# Binding a Ferrovum integrase, one design at a time

The target is a site-specific integrase from Ferrovum, possibly a single domain of it: MSDKPRHSKRYGLSKLDPQWREKIFASLHSQRLKLAVAVLSCSGCRPAELERGVIVRFHNNQLQLGIYGSKVDAQTGRGQPVRLLVVDQSRTWAQFLISELCRHESRHMTIKYDAGGISQRLREKSREIWPRRKTLISGYTYRHFMGKSMKESGETAEKIAVTLGHASDFSQGCYGRSGSGKRSAGQHGILAAGATNPVRHSPKTDRLERFIKPVEKNASSVESVGNCSRFST

The starting minibinder is: MSHEYYEIEFLVEHKGNNYYVWASLDVEDDDIDVILSIFNLDDPDVSDDDLEDDEELVKVVVKKADKIIDELFS

Predicted complex (target, then binder):
């Protein structure tokens, strides 16, 4: 086994206060933080993508987000270098973005926030609003919720993969439209998603994706940490 | 400060049902915060929120996640 010290692991489930994004957004005072959290709420982008800068635009009565991928490997074809999201406008954070964009003659801006910083500020707000919650809400909570909500809404594997910036449809299609009546269904807010690269079927080297296909038997003892690097890079 | 994000997924068979698990890992130094979502592949109409109340299932899921994460950082 590894000689490294054990990591301290805290396990949380994805069950959240039904209005968790609204409550966090309402608690924010800093304009810069409001812009950053609004982008996370609309897109579920990685904190590293927000750090690089997310382009937001209000054009043709659409709220659009342009995201440069942080987990792109040209050698393996992993990740989407650029994705464009058209998002629901009805939420408070979307209306806030539109209002801010309308102050610019060009009707677009680049929103940036330090990845570590946004996660730290969100953990502070999480502790203030839900002091008894076992795990803290952070920047990656928005991304996890985006994926959960899209899966439970029965969105197509391709749309989910594009939204999350994945180059392949790997496991996304296993759920179909199973989640139409579920609590998080319909909350994701993604109206349309497009990417520069076609979404392809998962690479043959991903052992987890083989387990998900309906025709394959479970290999219940086999998930390797080595393959998880493709999800982190 | 080291701050890394991972996503893992795996299957669990429990009491005759097949479950897909999707997990997000927020790694900062020696601390890992894990967010889990559980999906019943054999009964897809059951929500993750309801599955998360099944303490036996959650135990099995966490045990498997723990093993995978330990291997990831070995």
């Amino acid at each position: 086994m590894s000689d490294k010290p054990r990591h301290s692991k805290r396990y949380g489930l994805s069950k959240l206060d039904p209005q968790w994004r609204e409550k966090i957004f309402a608690s924010l005072h800093s304009q810069r933080l409001k812009l950053a959290v609004a982008v996370l709420s609309c897109s579920g982008c990685r904190p590293a993508e927000l750090e690089r800068g997310v382009i937001v635009r209000f054009h043709n009565n659409q709220l659009q987000l342009g995201i440069y991928g942080s987990k792109v490997d040209a050698q393996t074809g992993r990740g989407q270098p650029v994705r464009l999201l058209v998002v629901d406008q009805s939420r408070t954070w979307a209306q806030f973005l539109i209002s801010e964009l309308c102050r610019h003659e060009s009707r677009h801006m680049t929103i940036k926030y330090d990845a570590g910083g946004i996660s730290q500020r969100l953990r502070e707000k999480s502790r203030e609003i839900w002091p008894r919650r076992k795990t803290l809400i952070s920047g990656y909570t928005y991304r996890h919720f985006m994926g959960k909500s899209m899966k439970e809404s029965g969105e197509t594997a391709e749309k989910i993969a594009v939204t999350l910036g994945h180059a392949s449809d790997f496991s996304q299609g296993c759920y179909g439209r199973s989640g139409s009546g579920k609590r998080s269904a319909g909350q994701h807010g993604i109206l349309a998603a497009g990417a520069t690269n076609p979404v392809r079927h998962s690479p043959k080297t991903d052992r987890l994706e083989r387990f998900i296909k309906p025709v394959e038997k479970n290999a219940s003892s086999v998930e390797s940490v080595g393959n998880c690097s493709r999800f982190s890079t | 400060m080291s701050h890394e994000y991972y996503e893992i997924e795996f299957l669990v068979e429990h009491k005759g049902n097949n479950y897909y698990v999707w997990a997000s890992l927020d790694v900062e130094d020696d601390d890992i915060d894990v967010i889990l979502s559980i999906f019943n592949l054999d009964d897809p109409d059951v929500s993750d929120d309801d599955l998360e109340d099944d303490e036996e299932l959650v135990k099995v899921v966490v045990k498997k996640a723990d093993k995978i994460i330990d291997e990831l950082f070995s």

All structures and changes in binding described here are predicted, not measured.

## 1. Positions 52, 71 and 73

Carrying E to I at position 52, E to R at 71 and F to K at 73, the binder is probably much weaker than the starting design. No reliable pose emerges. Binder E52 originally hydrogen-bonds to target S14 and the backbone of S14 and K15, which an isoleucine side chain cannot do. Binder F73 rests against target H7, while E71 has no stable contact. Any of these mutations could contribute.

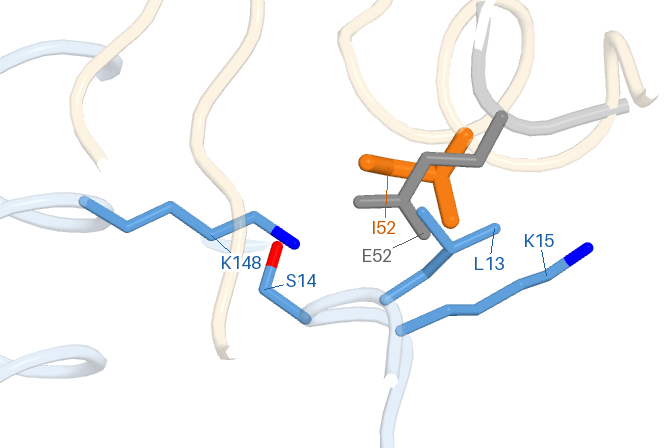
E to I at position 52, overlaid on the earlier pose, with the old side chain gray, the new one orange and target L13, S14, K15 and K148 blue. The close-ups each come from a single predicted structure, whose polar contacts are dashed; the text goes by what most predictions agree on, which may be fewer bonds.

## 2. Position 10

The variant with F to Y at position 10, built from the starting design, is predicted to be the weaker binder. Neither ring makes lasting contact with the target, yet the pose moves and contacts with target K71, F170 and Y175 disappear. The added hydroxyl may act indirectly.

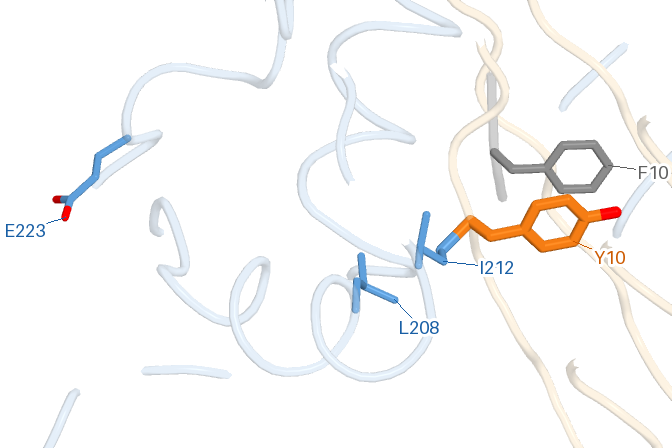
F to Y at position 10, with target L208, I212 and E223.

## 3. Positions 20, 47 and 62

Together, Y to F at position 20, S to D at 47 and V to I at 62 seem to enhance predicted affinity. Binder F20 keeps the contact with target Y175 and adds C174. Where the loop serine had no stable partner, binder D47 forms a salt bridge with target R183. Binder I62 lies against target Y11, as valine did. Charge pairing and nonpolar packing could both help, and all three mutations are carried forward.

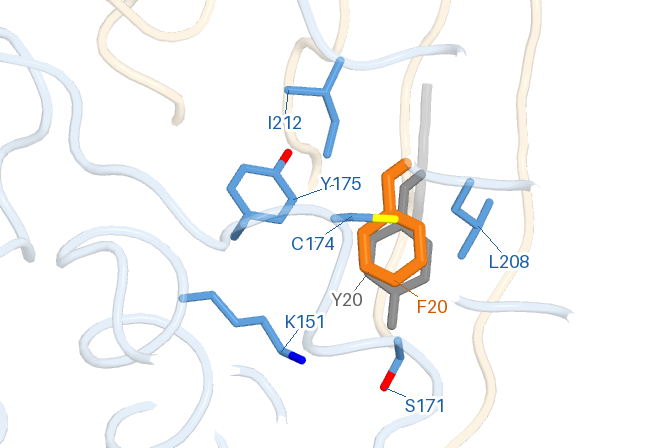
Y to F at position 20, with target K151, S171, C174, Y175, L208 and I212.

## 4. Position 48

Under D to S at position 48, the modelled interface becomes stronger than in design 3. The binder's aspartate, in its first helix, paired with target K182 but sat near the negative E152. Neutral S48 instead hydrogen-bonds to E152 through its backbone. Relief of repulsion is a plausible reason, although binder D47 now approaches E152 itself. The mutation joins the best design so far.

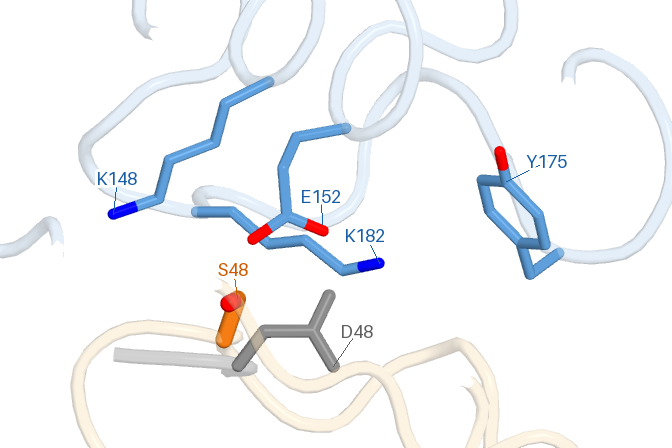
D to S at position 48, with target K148, E152, Y175 and K182.

## 5. Position 72

For L to I at position 72, the predicted effect on binding is neutral. Neither side chain in the binder's second helix holds onto the target, so this conservative swap has little to alter. Design 4 remains the best design so far.

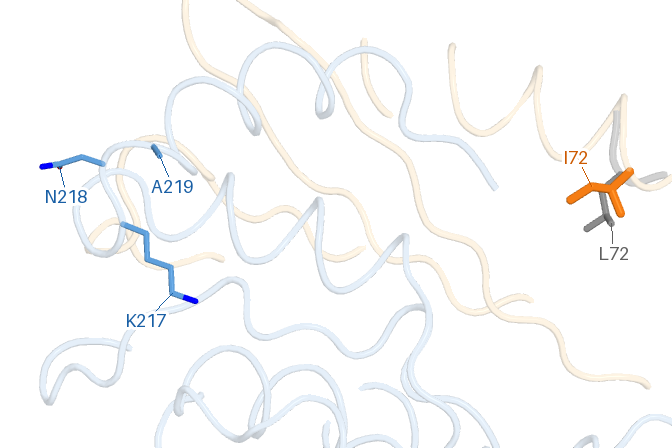
L to I at position 72, with target K217, N218 and A219.

## 6. Position 13

Carrying E to G at position 13, the binder is probably no different in strength from design 4. Neither residue engages the target steadily. Elsewhere, new contacts with the target's C-terminal tail accompany the loss of a salt bridge between binder D33 and target R10. The mutation is not kept.

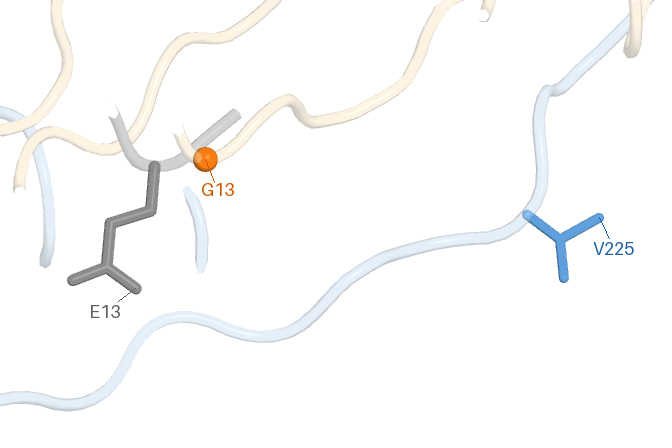
E to G at position 13, with target V225.

## 7. Positions 26, 35 and 72

Built from design 4, the variant with D to M at position 26, I to H at 35 and L to W at 72 is the weaker binder in the prediction. Binder M26 retains the contact with target Y140, and W72 finds no steady partner. Binder I35, in the third strand, nestles against target S14, T141 and H144, whereas histidine reaches only H144. A flat, polar ring may fit here less well than a branched aliphatic group.

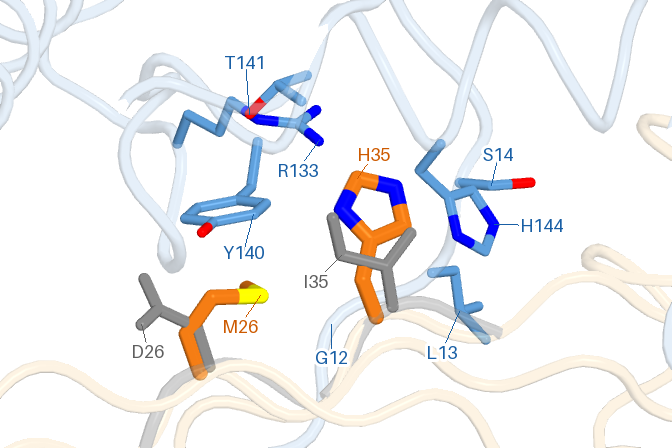
I to H at position 35 and D to M at 26, with target residues including S14, Y140, T141 and H144.

## 8. Positions 6, 9 and 11

Y to T at position 6, E to K at 9 and L to I at 11 together seem to diminish predicted affinity sharply, leaving no dependable pose. In design 4, binder E9 lies against target F170 and S171, and L11 against target L208, while Y6 has no stable partner. Charge reversal or added branching could disturb this first strand, but their effects cannot be separated.

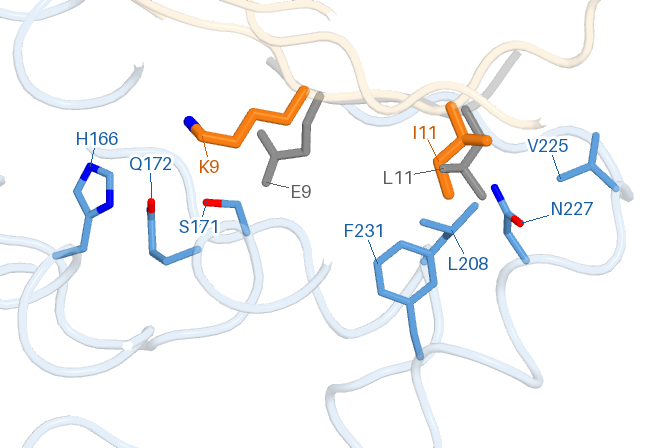
E to K at position 9 and L to I at 11, overlaid on the earlier pose, with target residues including H166, S171 and L208.

## 9. Positions 5, 52 and 65

Under Y to M at position 5, E to Q at 52 and A to V at 65, the computed interface becomes much weaker than in design 4. The pose shifts. Binder M5 keeps target Y140 and adds P47, A115 and K71, while V65 sits more fully against target Y11. Binder Q52, however, retains only target L13 and loses the hydrogen bonds to S14 and K15. Glutamine is nearly glutamate's shape, which suggests that the charge matters.

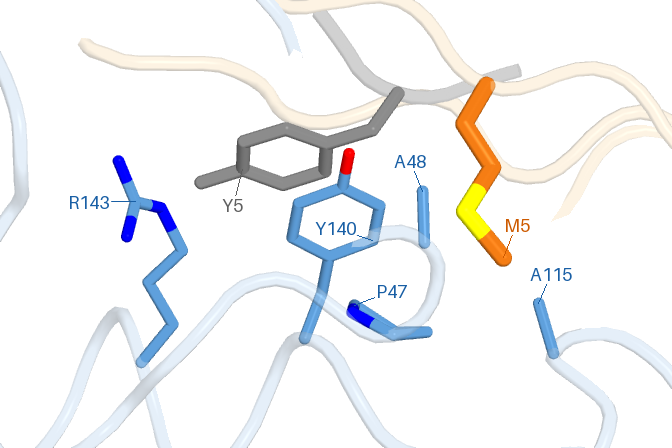
Y to M at position 5, with target P47, A48, A115, Y140 and R143.

## 10. Positions 30, 46 and 66

For D to Y at position 30, V to L at 46 and D to E at 66, the predicted effect against design 4 is strongly unfavorable. The pose becomes uncertain. Previously, binder D30 pairs its backbone with target S8, and V46 only grazes target K182. Binder D66 forms a salt bridge with target K9 and hydrogen-bonds to Y11. Glutamate preserves the charge but may be too long for that arrangement, though the other mutations could also be responsible.

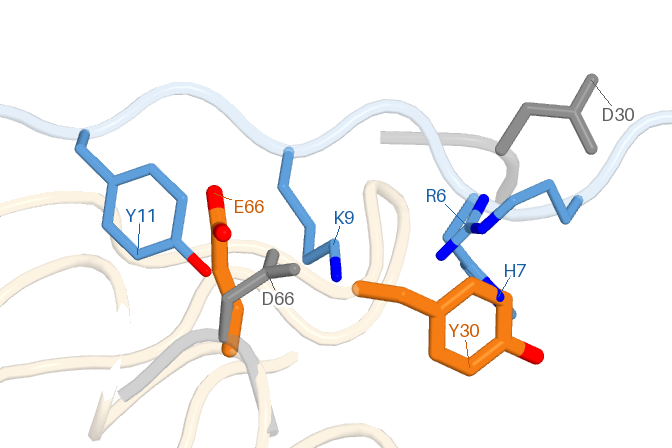
D to E at position 66 and D to Y at 30, overlaid on the earlier pose, with target R6, H7, K9 and Y11.

## 11. Positions 11, 22 and 36

Carrying L to Y at position 11, W to F at 22 and L to F at 36, the binder is probably about as strong as design 4. The pose moves, but the new residue at 11 still meets target L208. Binder F22 loses tryptophan's hydrogen bond to target H144 while staying against it, and trades L164 for K151. Binder F36 preserves the backbone pairing with target G12 and S14. These largely equivalent contacts may explain the tie, and design 4 stays.

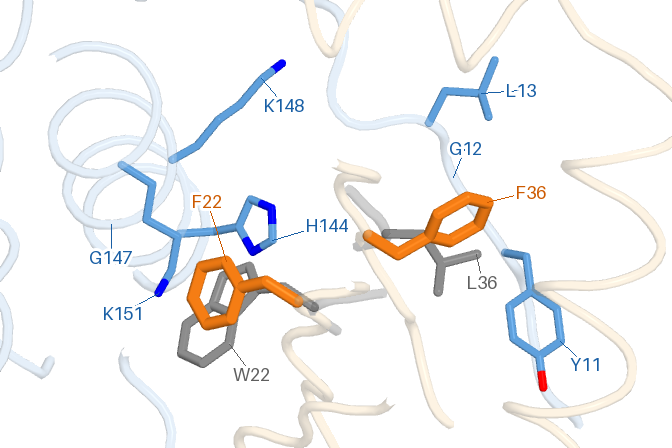
L to F at position 36 and W to F at 22, with target residues including Y11, L13, H144 and K151.

## 12. Positions 7, 35 and 44

The variant with E to N at position 7, I to F at 35 and P to D at 44, built from design 4, is expected to bind far more weakly. Shorter, uncharged binder N7 gives up a salt bridge with target R143 and a hydrogen bond to H166. Binder F35, like histidine earlier, keeps only target H144. Binder D44 retains its backbone bond to target K182 and adds contact with R177, which apparently does not compensate.

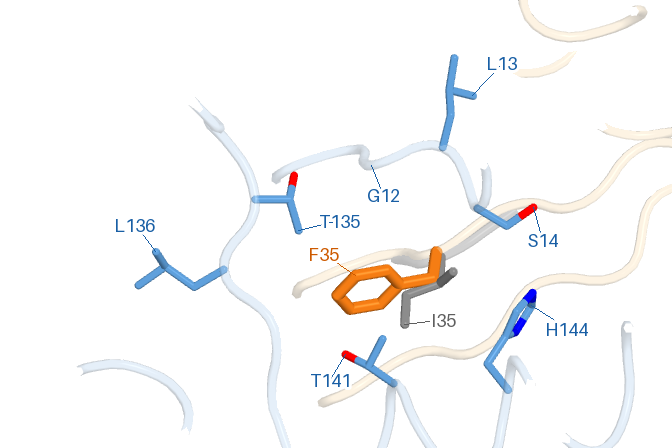
I to F at position 35, with target residues including S14, T141 and H144.

## 13. Positions 9, 47 and 52

E to S at position 9, D to E at 47 and E to W at 52 seem to cut predicted affinity greatly relative to design 4. Small binder S9 loses target F170 and only brushes S171. Binder E47 no longer forms the salt bridge with target R183. Binder W52 touches target L13 but loses the hydrogen bonds to S14 and K15, again pointing to glutamate's role without isolating it.

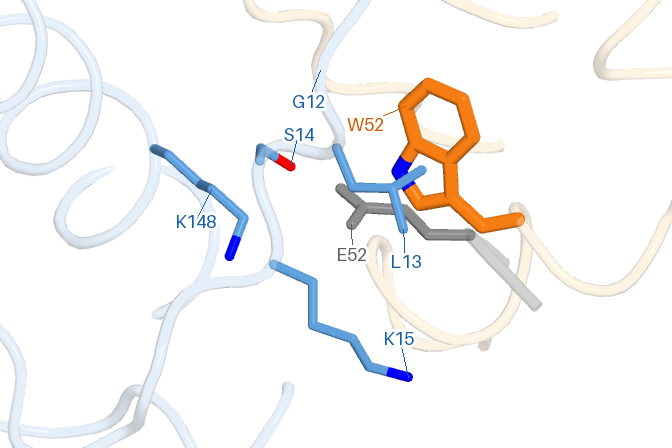
E to W at position 52, with target G12, L13, S14, K15 and K148.

## 14. Positions 18, 39 and 72

Under N to S at position 18, F to Y at 39 and L to I at 72, the modelled interface is neither stronger nor weaker than in design 4. Binder positions 18 and 72 remain without steady contacts. Binder Y39 gains a hydrogen bond to target E152 but leaves K148 and K151, and binder S48 loses its bond to E152. The exchange may simply balance out, and the mutations are not kept.

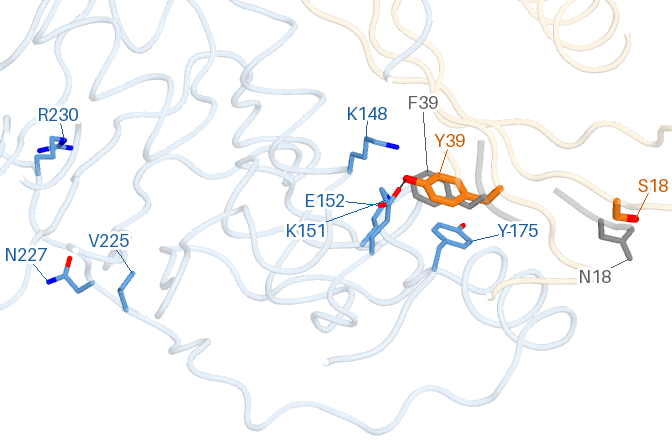
F to Y at position 39 and N to S at 18, with target residues including K148, K151, E152 and Y175.

## 15. Positions 11, 36 and 65

For L to M at position 11, L to F at 36 and A to D at 65, the predicted effect against design 4 is unfavorable. Binder M11 loses target L208, and D65 forms a salt bridge with target R10. The strand pairing slips: binder F36 now bonds to the backbone of target Y11 instead of G12 and S14. Since F36 keeps the original pairing in design 11, it is unlikely to explain the slip alone.

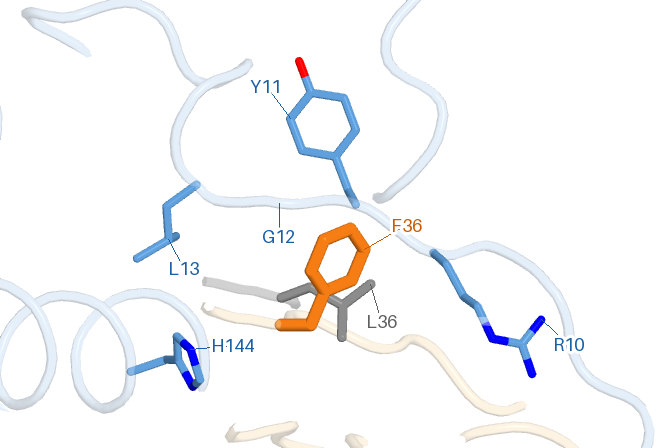
L to F at position 36, with target R10, Y11, G12, L13 and H144.

## What this target wants

Design 4 is the best overall and is predicted to bind far better than the start. It carries Y to F at position 20, S to D at 47, D to S at 48 and V to I at 62.

Its sequence is: MSHEYYEIEFLVEHKGNNYFVWASLDVEDDDIDVILSIFNLDDPDVDSDDLEDDEELVKVVIKKADKIIDELFS

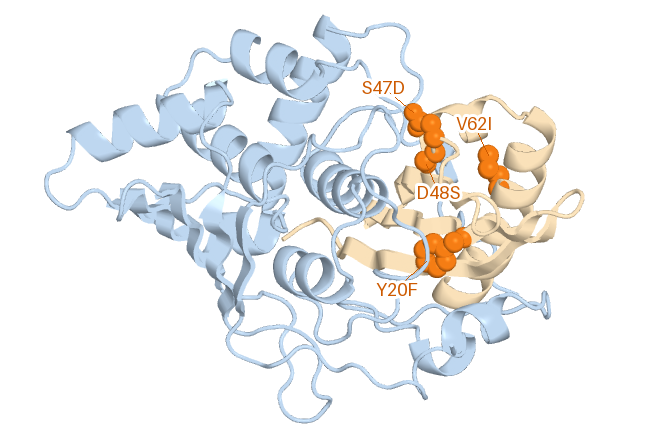
The final complex, with the target pale blue, the binder pale orange and the mutated side chains as orange spheres.

The predictions favor a binder whose residues 30 to 36 pair with the backbone of target residues 8 to 14, with a branched aliphatic side chain at binder position 35. Nonpolar binder residues at 62 and 69 cover target Y11, and aromatic rings at 20, 22 and 39 meet the surface around target H144 and Y175.

They also favor precisely placed acids: binder E7 at target R143, D47 at R183, D66 at K9, and E52 at the backbone of S14 and K15. Binder E9 is worth keeping against target F170 and S171. Most of this evidence comes from combined mutations, so individual roles remain inferred. The clearest single preference is for neutral serine over aspartate at binder position 48, beside target E152.

The predictions argue against replacing or lengthening those acids, putting a ring at binder position 35, adding a hydroxyl to binder F10, or shifting the strand pairing.